# Notebook: a nanobody against a DUF3168 domain-containing protein

The target was a DUF3168 domain-containing protein from an Oscillospiraceae bacterium.

Target sequence: MVNDIIQGISAAAATVKNVAFYDSEAEQEFNPPCFFVQPLELDTVPQIMGQEMRMQPFDLQYFPANDEGRNSLYDLAEQLVPILRVLTLQSGQKIRGSNIKYAVQNGNLHLFVNYNVILRPSEETPQMMENLTQDQEVKE

Starting nanobody, numbered sequentially along the chain: QVQLQESGGGLVQPGGSLRLSCAASGSDFSSLELGWYRQPPGKQREWVATIFFNGYTRYADSVKGRFAISRDNAKNTVYLQMNDLKPEDTAVYYCNAFRGLRDSWGQGTQVTVSS

The two are predicted to dock like this:
Amino acid sequence: MVNDIIQGISAAAATVKNVAFYDSEAEQEFNPPCFFVQPLELDTVPQIMGQEMRMQPFDLQYFPANDEGRNSLYDLAEQLVPILRVLTLQSGQKIRGSNIKYAVQNGNLHLFVNYNVILRPSEETPQMMENLTQDQEVKE
Amino acid sequence: QVQLQESGGGLVQPGGSLRLSCAASGSDFSSLELGWYRQPPGKQREWVATIFFNGYTRYADSVKGRFAISRDNAKNTVYLQMNDLKPEDTAVYYCNAFRGLRDSWGQGTQVTVSS
């Protein structure tokens, strides 16, 4: 399930900027400009009626080319936010992103977004749920 | 929950060298994005260098070719080798560890470049 979301993020990012895309299992040196995505520590939410909802956060980084400045990174973030609000998975399923924030840190653009998944209590296959999405204030 | 401690600062003449160290504890060091920042007197903290988990490095333009960041995952330590130091490099240098929405900062170490 996390890999399906990573593929969805990759496809969405490519519509805005078509550069190399790496995930947390990449062993080779990054070749900027590029994207990098990693899932972050998962907070387990309480079960309701035997179901567990997982709020899965991601950090989508953009490694700029040497000639890209801070304003260019903010412009990219503003293009990415609406795309990440509704992610289309490889299956065609749409999922909603929430708690979207971005900042320029360590020389990169960081864009944080959550996607909620439902974990069944007696099955191994998580299901994705359409979430009530609230647009988050974008800062920097 | 990462704890960071810098060392290696001091007084040095222009053209000199220093090596800063930052020891980390309390987390999976190998997964951290590690960096150095500095705060010159009377100015805002500014980014200096970053090293990623896979060894990829980035530098601010003002330090390229003079500074080198490295990491030793076995010792949970990140280093900043500073060569050809200039008076404008005078600052408090901070180690940073970043993962997710959280970052951690050390207490800082003073570097003073003066004749």

Every structure and every effect below was computed by a structure prediction model, and none has been confirmed by experiment.

## CDR1 and the Asn106 loop

The first step combined two mutations, E33N/D103Q. In the parent sequence, the binder's Glu33, in CDR1, hydrogen-bonded to the target's Asn106 and packed against it. Asp103, late in CDR3, made only marginal contact with the target's Gln105. If E33N/D103Q were made, binding of this nanobody to the target would probably be compromised. The parent sequence was kept. The model gave no reliable placement for either new side chain, so the contacts could not explain the result. Both mutations removed a negative charge, which may have mattered, but the pair could not show which position was responsible.

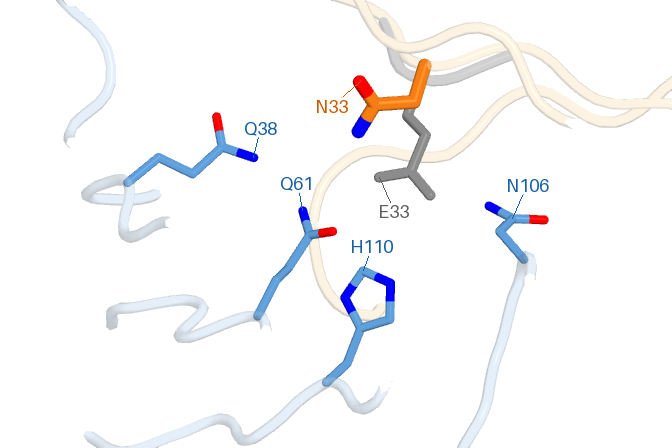
E33N laid onto the earlier design's pose, with the old side chain in gray, the new one in orange and the target's Gln38, Gln61, Asn106 and His110 in blue. Here and below, any dashes link polar atoms that lie close in one sampled model; a bond that most other predictions lack is treated as absent in the text.

The next step was E33Y, a single mutation at the same CDR1 position. It exchanged the acid that bonded to the target's Asn106 for a large, neutral aromatic ring. With E33Y, the binder was predicted to hold the target less firmly, and Glu33 stayed. Tyr33 had no dependable modelled position, so its new contacts were unknown. The likely reason was the loss of the acidic group, since tyrosine is still polar but carries no charge.

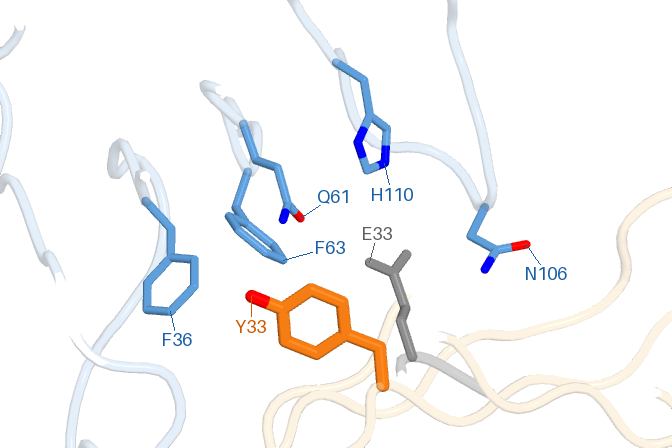
E33Y beside the target's Phe36, Gln61, Phe63, Asn106 and His110.

## CDR2 and CDR3 over the target's strands

This step joined two mutations, Y56F/L101W. Tyr56, in CDR2, lay against the target's Phe30, Pro32 and Phe63, and Leu101, in CDR3, lay against the target's Phe112. Y56F/L101W: a much better binder, by prediction. Both mutations were carried forward into the parent sequence. Phe56 kept its three contacts and added the target's Glu29. Trp101 reached Lys101, Tyr102 and Ala103 as well as Phe112. Elsewhere, the binder's Arg58 gained a hydrogen bond to the target's Asn108 but no longer packed on Pro64, and Arg99 came to rest on Leu40. The larger aromatic surface at 101 probably helped, though the two mutations were not separated.

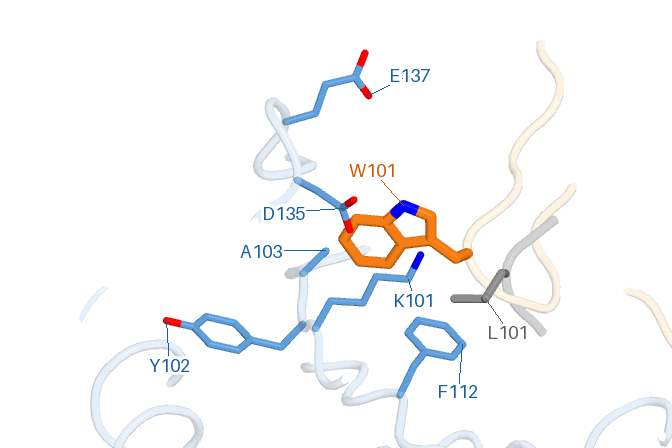
L101W beside the target's Lys101, Tyr102, Ala103, Phe112, Asp135 and Glu137.

E33S/F98L followed. In the new parent sequence, Glu33 hydrogen-bonded to the target's Gln61, Asn106 and His110. Phe98, in CDR3, packed against Gln105, His110 and Phe112. The E33S/F98L variant was predicted to lose a great deal of affinity for the target, so neither mutation was kept. Neither new side chain could be placed with confidence. Serine lacks the charge of glutamate and leucine lacks the ring of phenylalanine. Either loss could have contributed, and this step did not divide the blame.

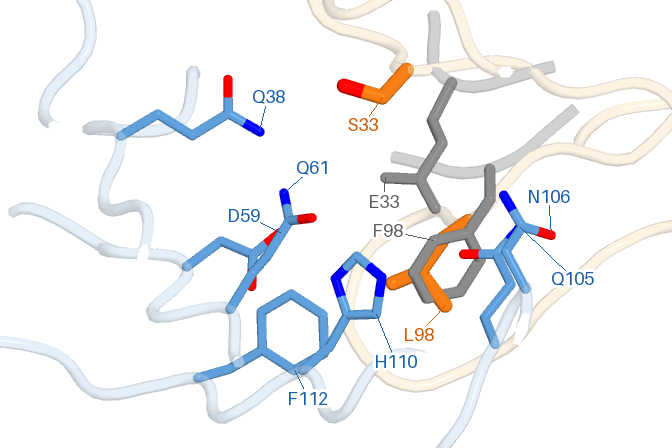
F98L and E33S beside the target's Gln38, Asp59, Gln61, Gln105, Asn106, His110 and Phe112.

W101K then changed CDR3 alone. Trp101 was the residue lying across the target's Lys101, Tyr102, Ala103 and Phe112. If W101K were made, binding of this nanobody to the target would probably be severely compromised. Trp101 remained in the parent sequence. The model offered no trustworthy position for the new lysine. Its positive charge, close to the target's own Lys101 and in place of a broad aromatic ring, was a plausible cause.

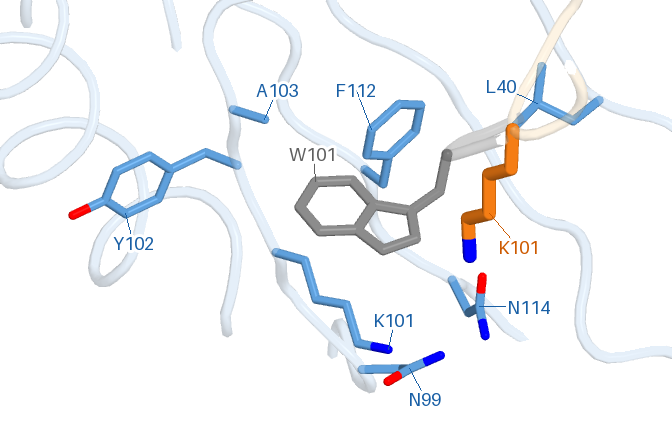
W101K beside the target's Leu40, Asn99, Lys101, Tyr102, Ala103, Phe112 and Asn114.

The next step paired F56Y with G100Y. Phe56 touched the target's Glu29, Phe30, Pro32 and Phe63, while Gly100, in CDR3, only grazed Leu40 and Phe112. With F56Y/G100Y, the binder was predicted to hold the target far less firmly, and the parent sequence was unchanged. Neither tyrosine had a dependable modelled position. The starting nanobody had carried Tyr56, so that residue was not plainly incompatible with the site. A bulky side chain in place of Gly100 may have crowded the interface, but the pair left this unproven.

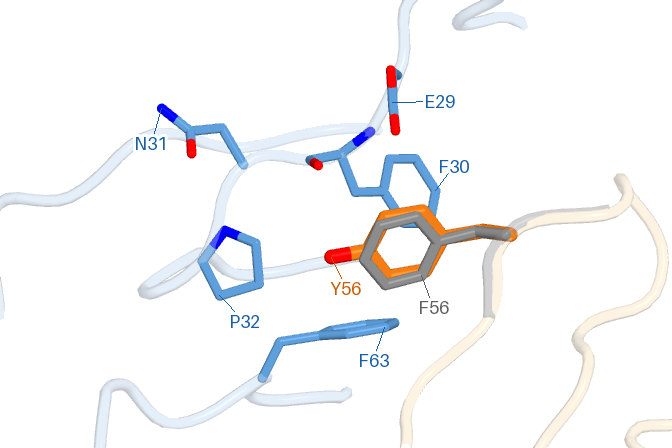
F56Y laid onto the earlier design's pose, beside the target's Glu29, Phe30, Asn31, Pro32 and Phe63.

W101D returned to the CDR3 tryptophan, replacing the ring over the target's Lys101, Tyr102, Ala103 and Phe112 with a short acid. W101D: a far worse binder, as modelled. Trp101 was retained. The position of Asp101 was too uncertain to read any contacts. A negative charge near the target's Lys101 might have been expected to help, yet it did not rescue the prediction. The shared feature of Lys101 and Asp101 in the binder was the loss of a large aromatic surface, probably the greater cost.

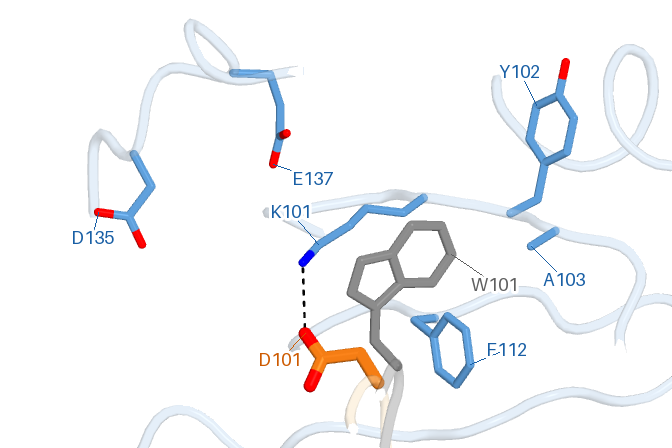
W101D beside the target's Lys101, Tyr102, Ala103, Phe112, Asp135 and Glu137.

## The aromatic residues of CDR2

F52S altered a CDR2 phenylalanine that packed on the target's Phe63. The F52S variant was predicted to lose affinity for the target, and Phe52 stayed. Ser52 still touched Phe63. Nearby, Arg58 gained a hydrogen bond to the backbone of the target's Gly107 but lost one to the backbone of Pro64, and Glu33 lost its bond to Gln61. Serine is small and polar, so it probably offered Phe63 much less hydrophobic surface.

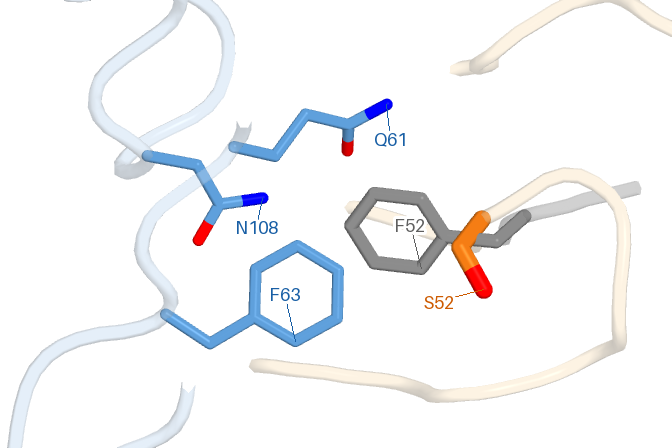
F52S beside the target's Gln61, Phe63 and Asn108.

With F56G, the CDR2 ring against the target's Glu29, Phe30, Pro32 and Phe63 was removed altogether. If F56G were made, binding of this nanobody to the target would probably be badly compromised. Phe56 was kept. Gly56 held no steady contact with the target. Arg58 regained its packing on Pro64, but Glu33 lost its bond to Gln61 and Arg99 left Leu40. The likely reason was simple: glycine has no side chain to fill the space left by the ring.

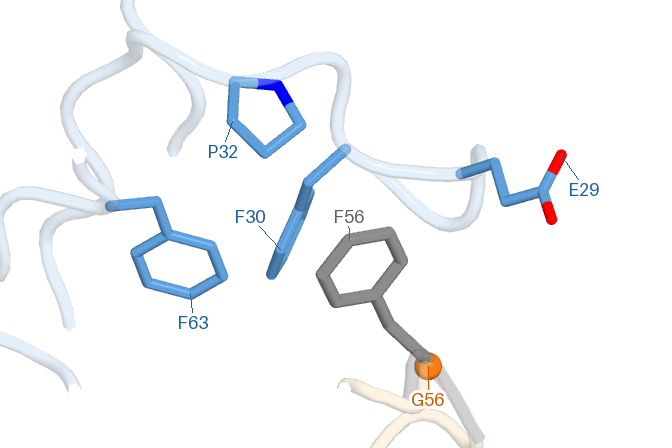
F56G beside the target's Glu29, Phe30, Pro32 and Phe63.

N54P/F56K changed two CDR2 residues together. Asn54 had only slight contact with the target's Phe30, while Phe56 had its broader set of Glu29, Phe30, Pro32 and Phe63. With N54P/F56K, the binder was predicted to hold the target far less firmly, and both original residues stayed. Pro54 packed on Phe30. Lys56 packed there too and hydrogen-bonded to its backbone, but the contacts with Glu29, Pro32 and Phe63 were gone. A charged lysine was probably a poor substitute for a ring in this hydrophobic patch, although the share due to proline was unknown.

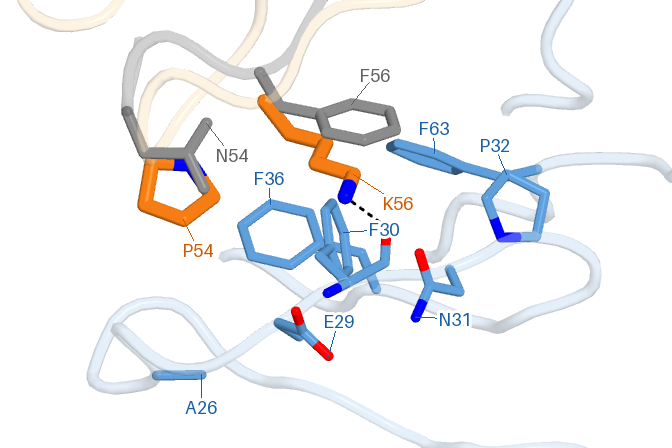
F56K and N54P beside the target's Ala26, Glu29, Phe30, Asn31, Pro32, Phe36 and Phe63.

## CDR3 against the strand residues

F98L was now made alone. Phe98 packed on the target's Gln105, His110 and Phe112. F98L: a worse binder, according to the model. Phe98 was retained. Leu98 kept Gln105 but lost His110 and Phe112, while Arg99 left Leu40 and Trp101 left Tyr102. Leucine is hydrophobic too, so the smaller, non-aromatic side chain was the likely weakness.

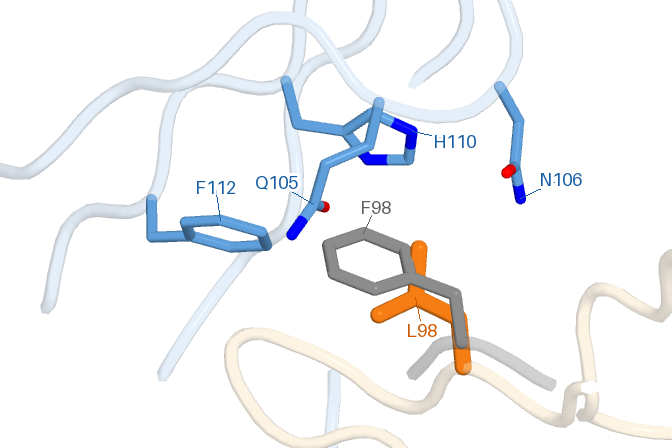
F98L beside the target's Gln105, Asn106, His110 and Phe112.

W101F exchanged one aromatic residue for another at the position covering the target's Lys101, Tyr102, Ala103 and Phe112. The W101F variant was predicted to keep roughly the affinity of the parent sequence, in which Trp101 remained. Phe101 held all four contacts and added His110 and Leu111. In return, Phe98 lost Phe112 and Arg99 lost Leu40. Another hydrophobic ring probably preserved most of what this position needed.

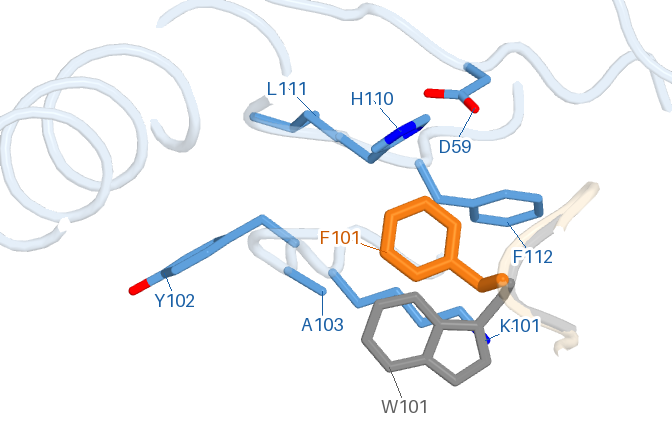
W101F beside the target's Asp59, Lys101, Tyr102, Ala103, His110, Leu111 and Phe112.

## From CDR2 back to CDR1

N54Y put a large aromatic residue at the CDR2 position that had only brushed the target's Phe30. If N54Y were made, binding of this nanobody to the target would probably be compromised. Asn54 stayed. Tyr54 had no steady contact with the target, and Arg58 lost its hydrogen bond to Asn108. The added bulk probably found no useful surface here.

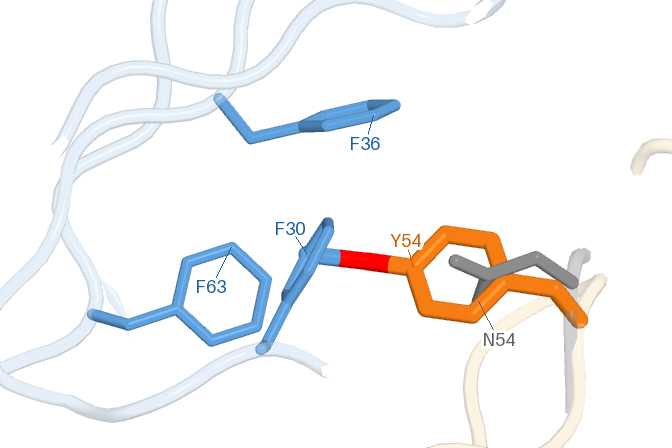
N54Y beside the target's Phe30, Phe36 and Phe63.

F52R placed a long, positively charged side chain where Phe52 had packed on the target's Phe63. With F52R, the binder was predicted to hold the target less firmly, and Phe52 was kept. Arg52 touched Phe30, Phe36 and Phe63 and hydrogen-bonded to Gln61, a longer list than before. Around it, Arg58 shifted its contacts, Glu33 lost Gln61 and Arg99 lost Leu40. The extra contacts did not explain the decline, but a charge among phenylalanines was probably unfavorable.

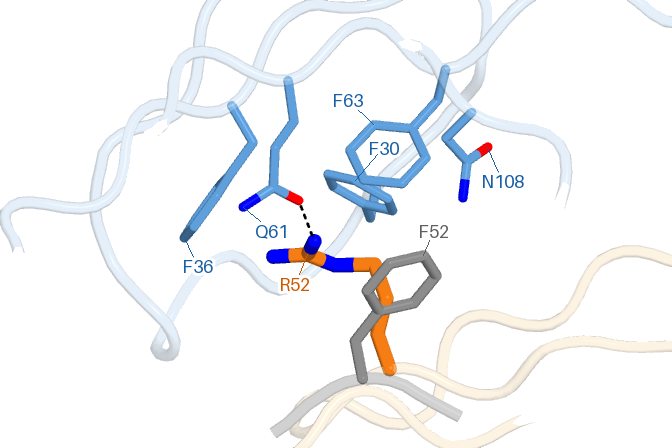
F52R beside the target's Phe30, Phe36, Gln61, Phe63 and Asn108.

E33N was next tested by itself. Glu33 hydrogen-bonded to the target's Gln61, Asn106 and His110 and packed on Asn106. E33N: a much worse binder, by prediction. Glu33 remained. Asn33 could not be placed reliably, so no replacement contacts could be named. Asparagine is polar but shorter and uncharged, and the missing acid was again the likely cause.

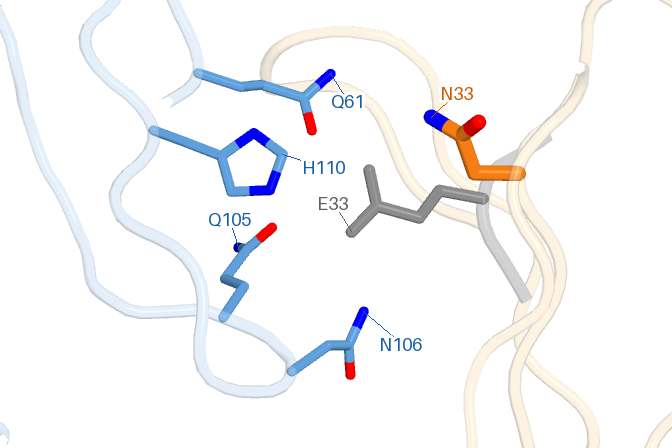
E33N beside the target's Gln61, Gln105, Asn106 and His110.

T50M replaced a CDR2 threonine whose side chain hydrogen-bonded to the backbone of the target's Asn106 and packed on that residue. The T50M variant was predicted to gain affinity for the target, and Met50 entered the parent sequence. Met50 kept the packing on Asn106 but not the hydrogen bond. Phe52 added Phe30, Phe36 and Gln61 to its contacts, while Glu33 lost Gln61 and Arg99 lost Leu40. The larger hydrophobic side chain probably repaid the lost bond.

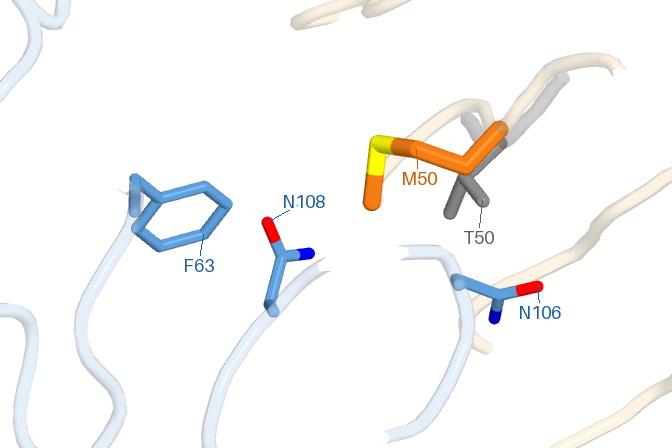
T50M beside the target's Phe63, Asn106 and Asn108.

F52M was made with Met50 in place. Phe52 now packed on the target's Phe30, Phe36, Gln61 and Phe63. If F52M were made, binding of this nanobody to the target would probably be improved. Met52 joined the parent sequence. It touched only Phe36 and Phe63, while Arg58 gained packing on Phe63. The shorter contact list did not account for the gain. Methionine did, however, keep the position hydrophobic.

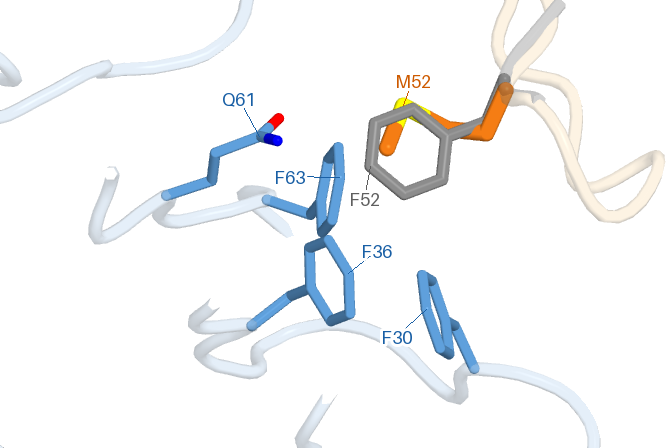
F52M beside the target's Phe30, Phe36, Gln61 and Phe63.

## The whole interface

The best design carried Y56F, L101W, T50M and F52M, and was predicted to bind far better than the starting nanobody.

Final nanobody sequence: QVQLQESGGGLVQPGGSLRLSCAASGSDFSSLELGWYRQPPGKQREWVAMIMFNGFTRYADSVKGRFAISRDNAKNTVYLQMNDLKPEDTAVYYCNAFRGWRDSWGQGTQVTVSS

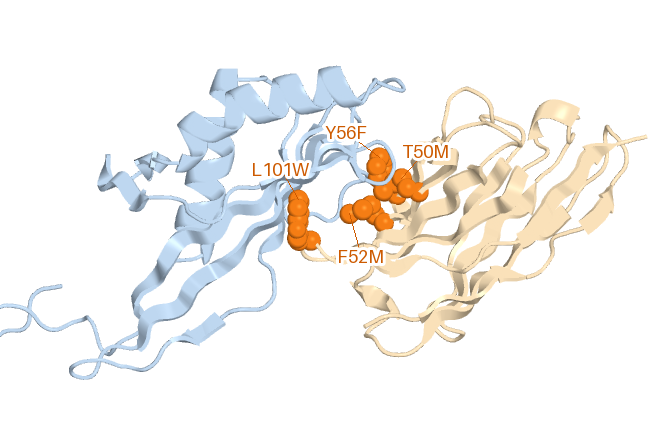
The whole final complex, with the target in pale blue, the binder in pale orange and the side chains that differ from the start as orange spheres.

## What this target wants from a binder

The predictions favor an acid at binder position 33, facing the target's Asn106 and His110. Asparagine and tyrosine each looked worse there alone, and serine fared badly alongside F98L.

In CDR2, they favor hydrophobic side chains at 50 and 52. Methionine suited both, although at 52 it was tried only after Met50 was present. Serine and arginine at 52 were unfavorable. Position 56 needs a side chain that fills the patch formed by the target's Phe30, Pro32 and Phe63. Glycine lost that patch, and lysine did poorly in a pair. Whether phenylalanine truly surpasses tyrosine is unresolved, because the two were never compared alone. At 54, a bulky tyrosine is best avoided.

In CDR3, position 98 favors phenylalanine over leucine against Gln105, His110 and Phe112. Position 101 favors a large aromatic residue along Lys101, Tyr102, Ala103 and Phe112. Tryptophan and phenylalanine looked about equal, and either charge was strongly disfavored. The advantage of tryptophan over the original leucine was seen only together with Y56F.

Arg58 and Arg99 also touch the target in the final model, Arg99 through a salt bridge with Glu41, but neither was mutated, so their importance remains open. Overall, the predictions favor hydrophobic, largely aromatic contacts across the target's phenylalanines, with one well-placed acid beside them. They also show that a longer list of contacts does not by itself mean a better predicted binder.